# Mutating an antibody Fv against a DUF1447 family protein

A histidine in a helix near the target's C-terminus was the landmark of this site, with several heavy-chain side chains gathered around it in the starting model. The target was a DUF1447 family protein from the Terrabacteria group, possibly a single domain of it.

Target sequence: MKVYKLNYQHHKDIVDDNVLTMFVTADNQDEVEAFAKKLHYKIEHLSPLTKKEFEDEKAKDSHYRLEHVDHYLN

Starting Fv: VH: EVQLQQSGAELARPGASVKLSCKASGYTYTVDIFQWVKQRPGQGLEWIGAIYLNTGDTRYIQNFKGKATLTADKSSSTAYMQLSSLASEDSAVYYCARLVKEIGQPPEEYWGQGTSVTVSS VL: DIVMTQSPASLSMAIGEKVTIRCITSTDEFVLVNWYQQKPGEPPKLLISEEGQRMPGVPSRFSSSGYGTDFVFTIENMLSEDVADYYCLQNSGYPYTFGGGTKLEIK

Modelled complex:
């Protein structure tokens, strides 16, 4: 399992250009893309994180969003 | 109020089957997953499998493939586990747990009180 | 399957002492770990979720941390009400797997 940093927008908020960030656990990038498609998210940027990078991201924001692809793609 | 209601104790003979139930409140969630856990007397917890209420999709640990069959009724928010070909090692308490979540919200996890299954000749 | 090796299997602690329980994973990949408490005759209760988040109503003396393959659950200032069995669970990928458990008793 890997952790990805996902920068995205809501499809319904296309007029509102706010880019949101979440972290996603998945086996590969294709799963994250399928997750985003199912939830109607427009992907702005997607990158895998190392364990250290994810720990650094958690330290920056105590209210980060973490999602499990497995919860949605079944 | 009780979030998960499990069916009553089962007494069965070797070779029989039993079907356990786990009924949740009627509200459905975007993520709604029922999990099943076995605990033999004086032993630890053993994960059996999970079923997605919304799709019926299932996952099992290898040891329970062919032993346990998970089903669900979405309209009643009820998960079921059938144990087949019962043997003495199947005597245990079986718990269900429900993981529920809306998009962007923290998950919640609820446990039933367990169902005792006793297999005796 | 990911094996969770939990230690110790049993532990006797005096009131007010620090309790430490460890789970070590069999994989170098990301693992996320839940911690459960189980008292006799009761179902397991989730205390701390995968991100170190205490569930509502869980006292601040309970905490967890993890890095790599090594996950630690801590009770600061043990109380008599903390006597229970404790389990780690990896929920990073199916099948999910429990640690072997730790029986916590008062010395």
């Amino acid at each position: 399992m890997k952790v990805y940093k996902l920068n995205y927008q809501h499809h319904k908020d296309i007029v509102d250009d706010n880019v949101l960030t979440m972290f996603v656990t998945a086996d590969n990038q294709d799963e994250v893309e399928a997750f985003a498609k199912k939830l109607h998210y427009k992907i702005e940027h997607l990158s895998p994180l190392t364990k250290k990078e994810f720990e650094d991201e958690k330290a920056k924001d105590s209210h980060y969003r973490l999602e499990h692809v497995d919860h949605y793609l079944n | 109020e009780v979030q998960l209601q499990q069916s009553g104790a089962e007494l069965a003979r070797p070779g029989a089957s039993v079907k356990l139930s786990c009924k949740a409140s009627g509200y459905t969630y975007t993520v709604d997953i029922f999990q099943w856990v076995k605990q033999r007397p004086g032993q630890g917890l053993e994960w059996i499998g999970a079923i997605y209420l919304n799709t019926g999709d299932t996952r099992y640990i290898q040891n329970f493939k062919g032993k346990a069959t998970l089903t669900a009724d979405k309209s009643s928010s009820t998960a079921y586990m059938q144990l087949s070909s019962l043997a003495s090692e199947d005597s245990a308490v079986y718990y269900c747990a429900r993981l529920v979540k809306e998009i962007g919200q923290p998950p919640e996890e609820y446990w039933g009180q367990g169902t005792s299954v006793t297999v005796s000749s | 399957d990911i094996v969770m090796t939990q230690s110790p299997a049993s532990l006797s602690m005096a009131i007010g002492e620090k309790v430490t329980i460890r789970c070590i994973t069999s994989t170098d990949e990301f693992v996320l770990v839940n911690w459960y408490q189980q008292k006799p005759g009761e179902p397991p209760k989730l205390l701390i979720s995968e991100e170190g988040q205490r569930m509502p109503g869980v006292p601040s003396r309970f905490s967890s941390s993890g890095y790599g393959t090594d996950f630690v659950f801590t009770i600061e200032n043990m109380l008599s009400e903390d006597v229970a069995d404790y389990y780690c669970l990896q929920n990073s990928g199916y099948p999910y797997t429990f640690g072997g458990g730790t029986k916590l008793e008062i010395k």

Every structure and outcome here is a prediction model's view of the interface, not a lab measurement. Binder residues carry H: or L: for the heavy or light chain, and target residues have no prefix. Numbering is sequential along each chain, not by an antibody scheme.

That histidine, His71, lay against H:Val31, H:Ile33, H:Tyr52 and H:Leu99, while H:Lys101 formed a salt bridge with Glu67. On the light-chain side, L:Phe30 covered Met1, Val3, Lys51 and Phe54, and CDR-L2 met Tyr64, Leu66 and His68.

## 1. Arginine in place of L:Glu50

The binder bearing arginine in place of L:Glu50 was predicted to perform like the starting design. This CDR-L2 glutamate had hydrogen-bonded to His68. The longer, positive arginine bonded to both His68 and His71, rested against His68 and formed a salt bridge with Asp70. Nearby, L:Glu51 gained a bond to His68 but left Tyr64. The extra polar contacts brought no net benefit, so the mutation was dropped.

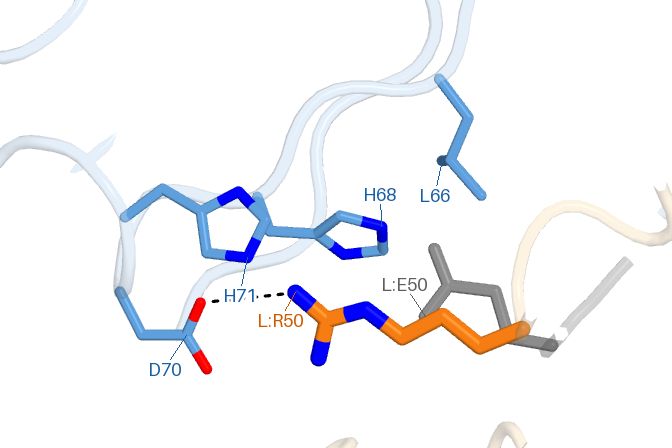
Arginine (orange) in place of L:Glu50 (gray), with target residues Leu66, His68, Asp70 and His71 in blue. In every panel, a dashed line is a polar contact in that particular model; only those that persist from model to model count as bonds in the text.

## 2. Histidine in place of L:Gly93

With histidine in place of L:Gly93, modelled binding was essentially unaffected. The CDR-L3 glycine had only grazed Asp70. Histidine supplied a ring that leaned on Met1, but H:Tyr52 lost its hydrogen bond to the Asp70 backbone. The two effects may have cancelled, and glycine stayed.

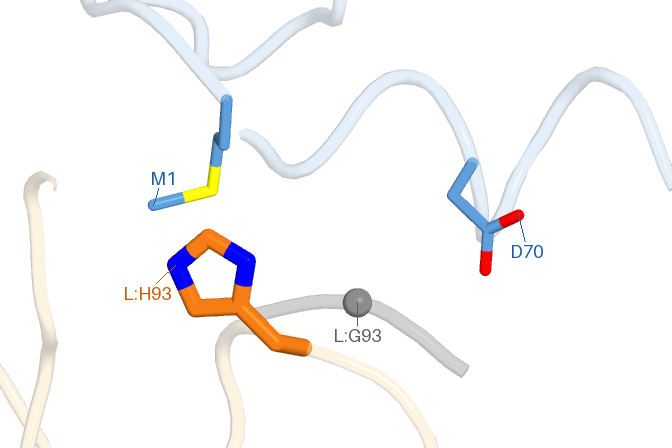
Histidine in place of L:Gly93, shown with Met1 and Asp70.

## 3. Asparagine in place of L:Glu29

Next came asparagine in place of L:Glu29, which made no real difference to predicted binding. The glutamate had reached from CDR-L1 to hydrogen-bond with the Met1 backbone, whereas the shorter, neutral amide merely brushed Met1 and Lys51. That bond therefore seemed dispensable. The mutant was not kept.

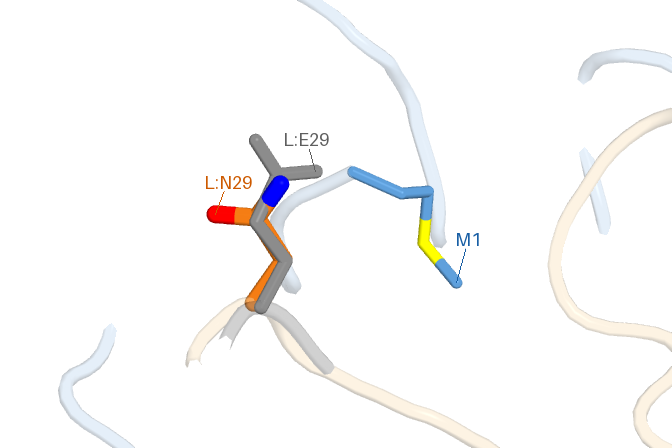
Asparagine in place of L:Glu29, beside Met1.

## 4. Threonine in place of L:Glu50, isoleucine in place of L:Ser92

Threonine in place of L:Glu50 was tried with isoleucine in place of L:Ser92, and binding held steady, per the model. The short threonine gave up the hydrogen bond to His68. In CDR-L3, isoleucine settled against Met1 and His68, where serine had made little contact with the target. However, L:Glu29 and L:Phe30 both lost their hold on Met1, and H:Thr55 came off Asn74. It looked like an even trade, and neither mutation was retained.

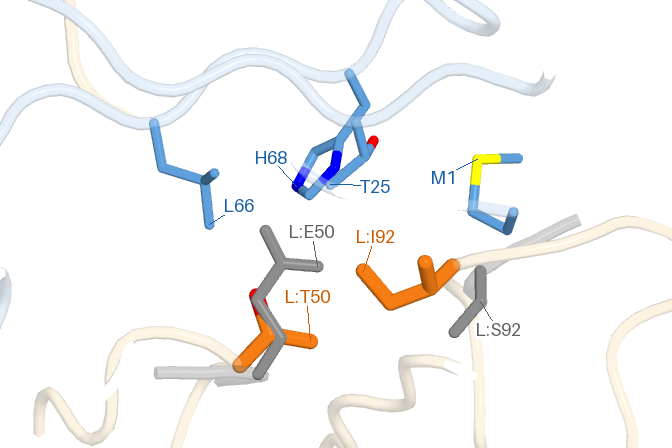
Isoleucine in place of L:Ser92 and threonine in place of L:Glu50, with Met1, Thr25, Leu66 and His68.

## 5. Tyrosine in place of L:Glu51

After tyrosine went in place of L:Glu51, the predicted affinity was about the same. The ring lay against Tyr64 and Leu66, as the glutamate had. Its backbone also hydrogen-bonded to Tyr64, and L:Gln53 gained a bond to the Ser62 backbone. Aromatic bulk apparently added little here, so the starting design remained the best so far.

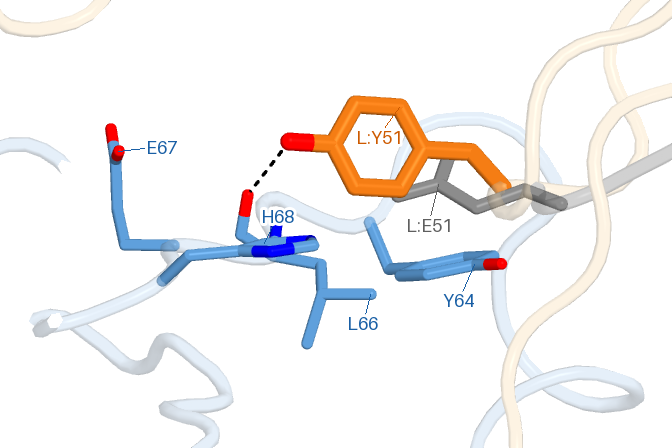
Tyrosine in place of L:Glu51, with Tyr64, Leu66, Glu67 and His68.

## 6. Lysine in place of L:Glu51

The binder bearing lysine in place of L:Glu51 outperformed the best design so far in the prediction. Lysine preserved the packing against Tyr64 and Leu66 and added a hydrogen bond to the Tyr64 backbone. Further bonds appeared from H:Thr55 to Asn74, from H:Lys101 to His71, and between the backbones of L:Phe30 and Met1.

Lysine can lay its methylenes along a hydrophobic surface while its amine donates to a carbonyl. That may be why it suited this spot, since neither glutamate nor tyrosine had made that side-chain bond. The mutation was carried forward.

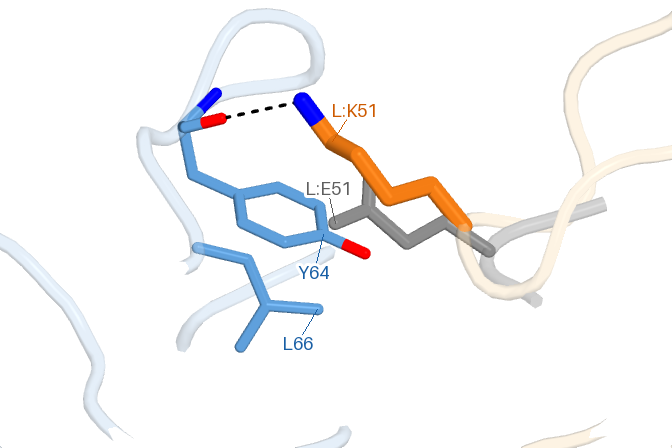
Lysine in place of L:Glu51, with Tyr64 and Leu66.

## 7. Proline in place of L:Glu29, arginine in place of L:Ser92

With proline in place of L:Glu29 and arginine in place of L:Ser92, computed binding was far worse. Previously the glutamate had bonded to the Met1 backbone, and the serine had skimmed Met1, His68 and Asp70. The mutant could not be placed reliably on the target, leaving no new contacts to interpret. Proline might have distorted CDR-L1, or arginine might have crowded the interface, but the effects could not be separated. Both were discarded.

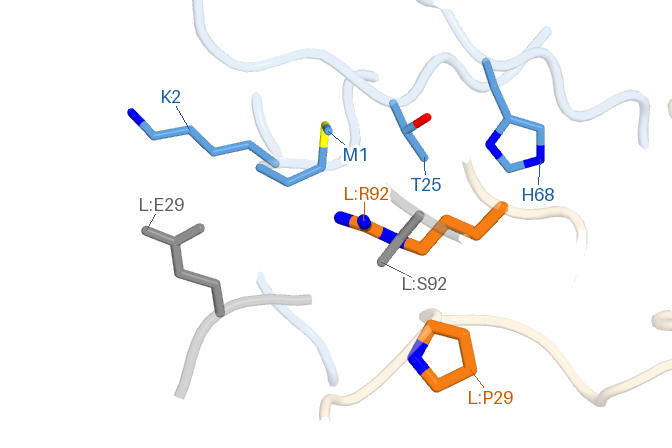
Arginine in place of L:Ser92 and proline in place of L:Glu29, with Met1, Lys2, Thr25 and His68.

## 8. Lysine in place of L:Phe30, tyrosine in place of L:Gln53

Consider lysine in place of L:Phe30 together with tyrosine in place of L:Gln53. The pair hurt predicted binding badly. The phenylalanine had spread across Lys2, Val3, Thr50, Lys51 and Phe54, while the glutamine had hardly reached Ser62. No dependable binding mode emerged for the mutant. Putting a positive charge on a partly hydrophobic patch flanked by lysines seemed the likelier cause, although neither mutation was tested alone. Neither was kept.

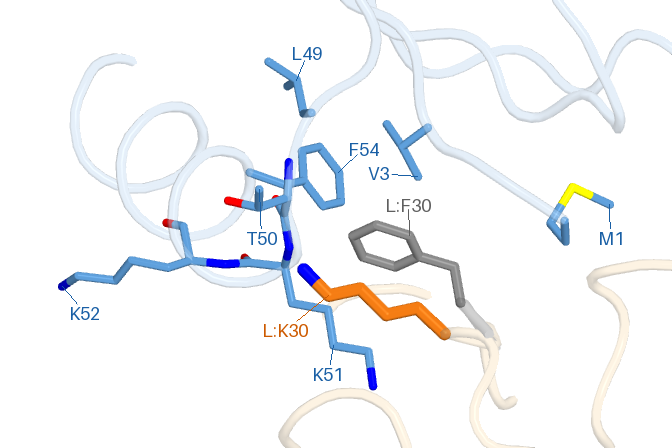
Lysine in place of L:Phe30, overlaid on the earlier design's pose, with target residues including Val3, Thr50, Lys51 and Phe54.

## 9. Valine in place of L:Leu32

Valine was tried in place of L:Leu32, and modelled binding stayed level. This CDR-L1 leucine had sat loosely by Thr25, Leu66 and His68, and the smaller valine only grazed His68. Backbone groups elsewhere in the light chain gained bonds to Lys51, Thr25 and Asp70, while L:Lys51 left Leu66 and L:Asn91 lost its bond to His68. A smaller hydrophobe seemed tolerable, but leucine stayed.

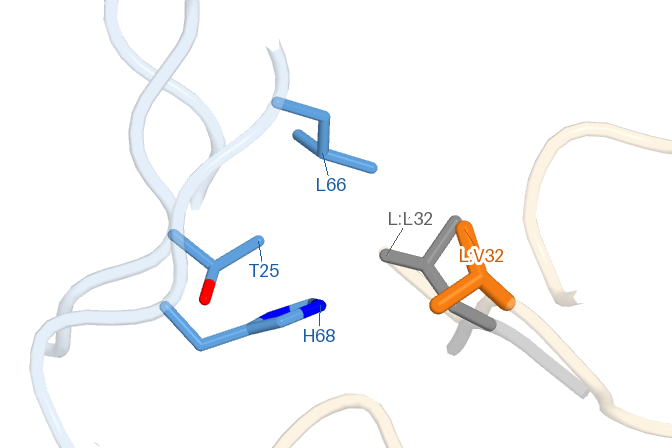
Valine in place of L:Leu32, with Thr25, Leu66 and His68.

## 10. Aspartate in place of L:Glu29

After aspartate went in place of L:Glu29, the expected affinity was higher. The hydrogen bond to the Met1 backbone disappeared, leaving only glancing contact with Met1 and Lys51, so the contacts did not explain the gain. Asparagine had sat similarly without helping, albeit in an earlier background. Perhaps a short side chain that kept its negative charge suited the surroundings of the target's Lys51. This became the best design so far.

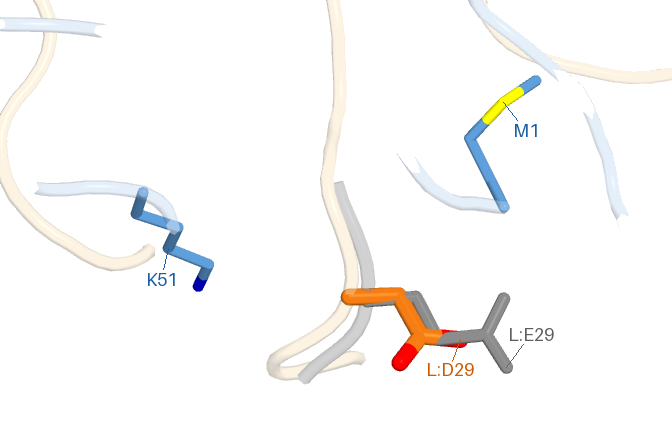
Aspartate in place of L:Glu29, with Met1 and Lys51.

## 11. Aspartate in place of L:Leu32

The binder bearing aspartate in place of L:Leu32 fell far short of the best design so far in the model. Leucine had touched Thr25, Leu66 and His68 only lightly, yet the mutant gave no trustworthy complex. Since valine had been tolerated, the trouble was plausibly the cost of partly burying a carboxylate near Leu66. Leucine was retained.

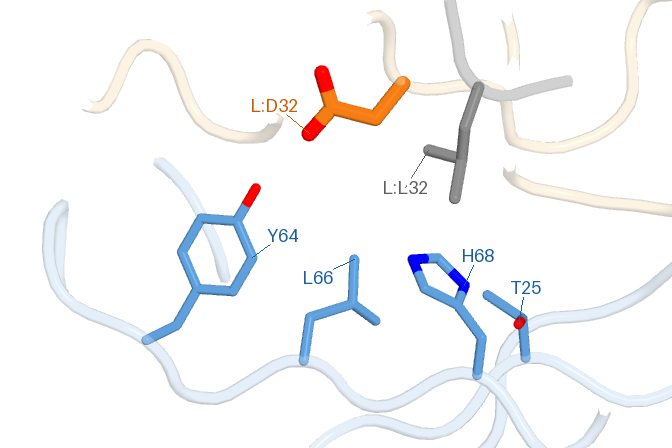
Aspartate in place of L:Leu32, with Thr25, Tyr64, Leu66 and His68.

## 12. Lysine in place of L:Asn91

With lysine in place of L:Asn91, predicted binding was much worse. This CDR-L3 asparagine had hydrogen-bonded to His68 through its backbone, and the mutant's position on the target was uncertain. Lysine has the same backbone groups, so that contact alone did not explain the loss. A long, charged side chain may have disturbed the loop that presented the bond. The mutation was dropped.

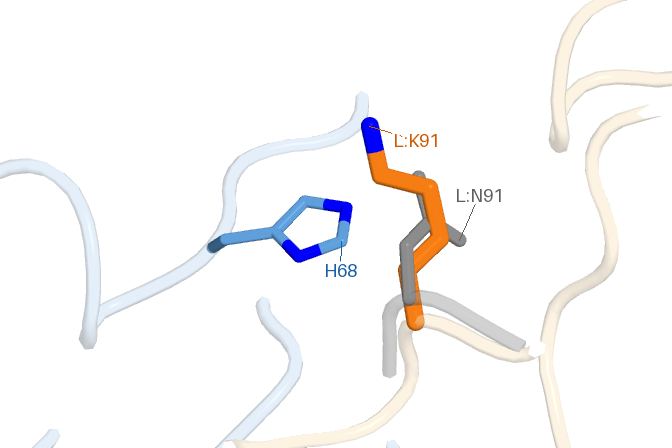
Lysine in place of L:Asn91, overlaid on the earlier design's pose, with His68.

## 13. Asparagine in place of H:Val31

Over on the heavy chain, asparagine went in place of H:Val31. It severely weakened computed binding. The CDR-H1 valine had lain against both His71 and Tyr72, whereas asparagine kept only Tyr72. H:Tyr52 also came off His71 and L:Glu50 off Leu66, although H:Lys101 and H:Pro107 gained contact with His71. A polar amide was probably a poor substitute for valine's compact hydrophobic surface against those rings. Valine stayed.

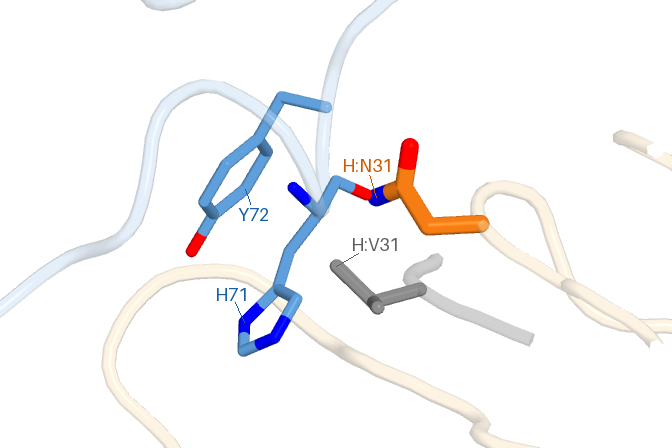
Asparagine in place of H:Val31, with His71 and Tyr72.

## 14. Isoleucine in place of L:Phe30

Isoleucine was tried in place of L:Phe30, and binding rose, according to the model. Phenylalanine had by then been touching Lys2, Val3, Leu49, Thr50, Lys51 and Phe54. Isoleucine kept just Val3, Lys51 and Phe54. The branched aliphatic side chain may have fitted the center of the patch more comfortably, with fit mattering more than breadth of contact. The mutation was carried forward.

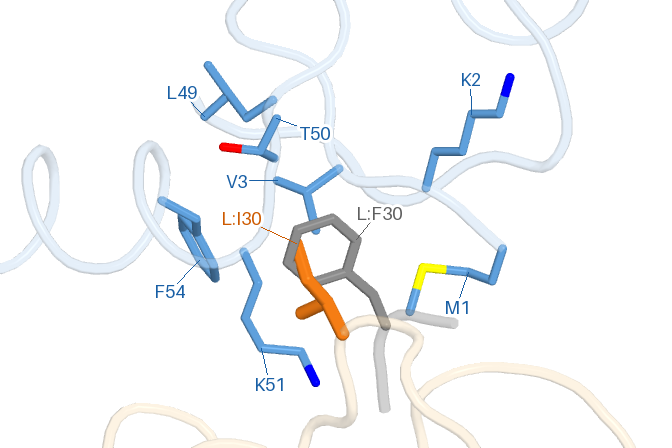
Isoleucine in place of L:Phe30, with target residues including Val3, Leu49, Lys51 and Phe54.

## 15. Tyrosine in place of H:Leu99, glutamate in place of H:Pro106

After tyrosine went in place of H:Leu99 and glutamate in place of H:Pro106, both in CDR-H3, the predicted affinity was higher. Tyrosine rested against His71 as leucine had, and neither residue at H:106 made a lasting contact with the target. Asp70 gained a hydrogen bond from H:Tyr52 and a salt bridge with H:Arg59, while H:Lys101 lost its bond to His71 and its contact with Tyr72.

An aromatic partner may have suited the histidine, but replacing proline could also have let the loop settle differently, so neither mutation earned the credit alone. Both were kept.

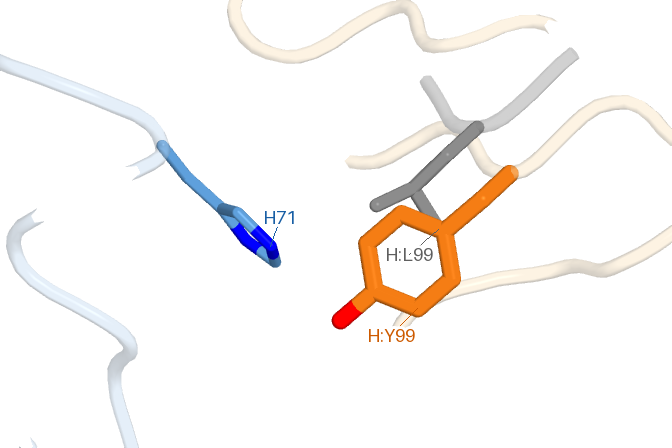
Tyrosine in place of H:Leu99, with His71.

## The resulting design

The best design overall: VH: EVQLQQSGAELARPGASVKLSCKASGYTYTVDIFQWVKQRPGQGLEWIGAIYLNTGDTRYIQNFKGKATLTADKSSSTAYMQLSSLASEDSAVYYCARYVKEIGQEPEEYWGQGTSVTVSS VL: DIVMTQSPASLSMAIGEKVTIRCITSTDDIVLVNWYQQKPGEPPKLLISEKGQRMPGVPSRFSSSGYGTDFVFTIENMLSEDVADYYCLQNSGYPYTFGGGTKLEIK

It carried L:Asp29, L:Ile30, L:Lys51, H:Tyr99 and H:Glu106. It was predicted to be far better than the starting Fv, and its interface was modelled with confidence.

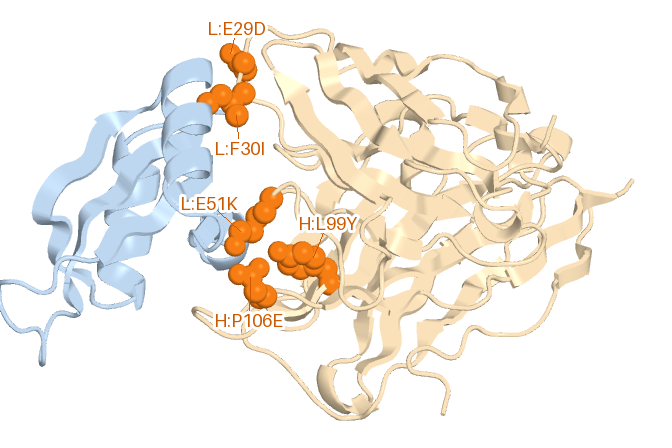
The whole final complex, with the target in pale blue, the binder in pale orange and the mutated side chains as orange spheres.

## What this target wants from a binder

Around His71 and Tyr72, the predictions favored hydrophobic and aromatic side chains: H:Val31, H:Ile33, H:Tyr52 and H:Tyr99, the last tested only alongside H:Glu106. Polar contacts bordered that cluster, with H:Arg59 and H:Tyr52 engaging Asp70, H:Lys101 pairing with Glu67, and H:Thr55 bonding to Asn74.

On the light chain, they favored a branched hydrophobe at L:30 against Val3, Lys51 and Phe54, an aspartate beside it at L:29, and a lysine at L:51 that could both pack along Tyr64 and Leu66 and bond to the target's backbone. L:50 and L:93 tolerated the replacements tried, but gained nothing from them.

The predictions argued against a polar amide at H:31, a carboxylate at the hydrophobic L:32, and lysine at L:91. They also disfavored L:Pro29 combined with L:Arg92, and L:Lys30 combined with L:Tyr53. Extra contacts alone were a poor guide to predicted binding, and matching each side chain's size and polarity to its patch appeared to matter more.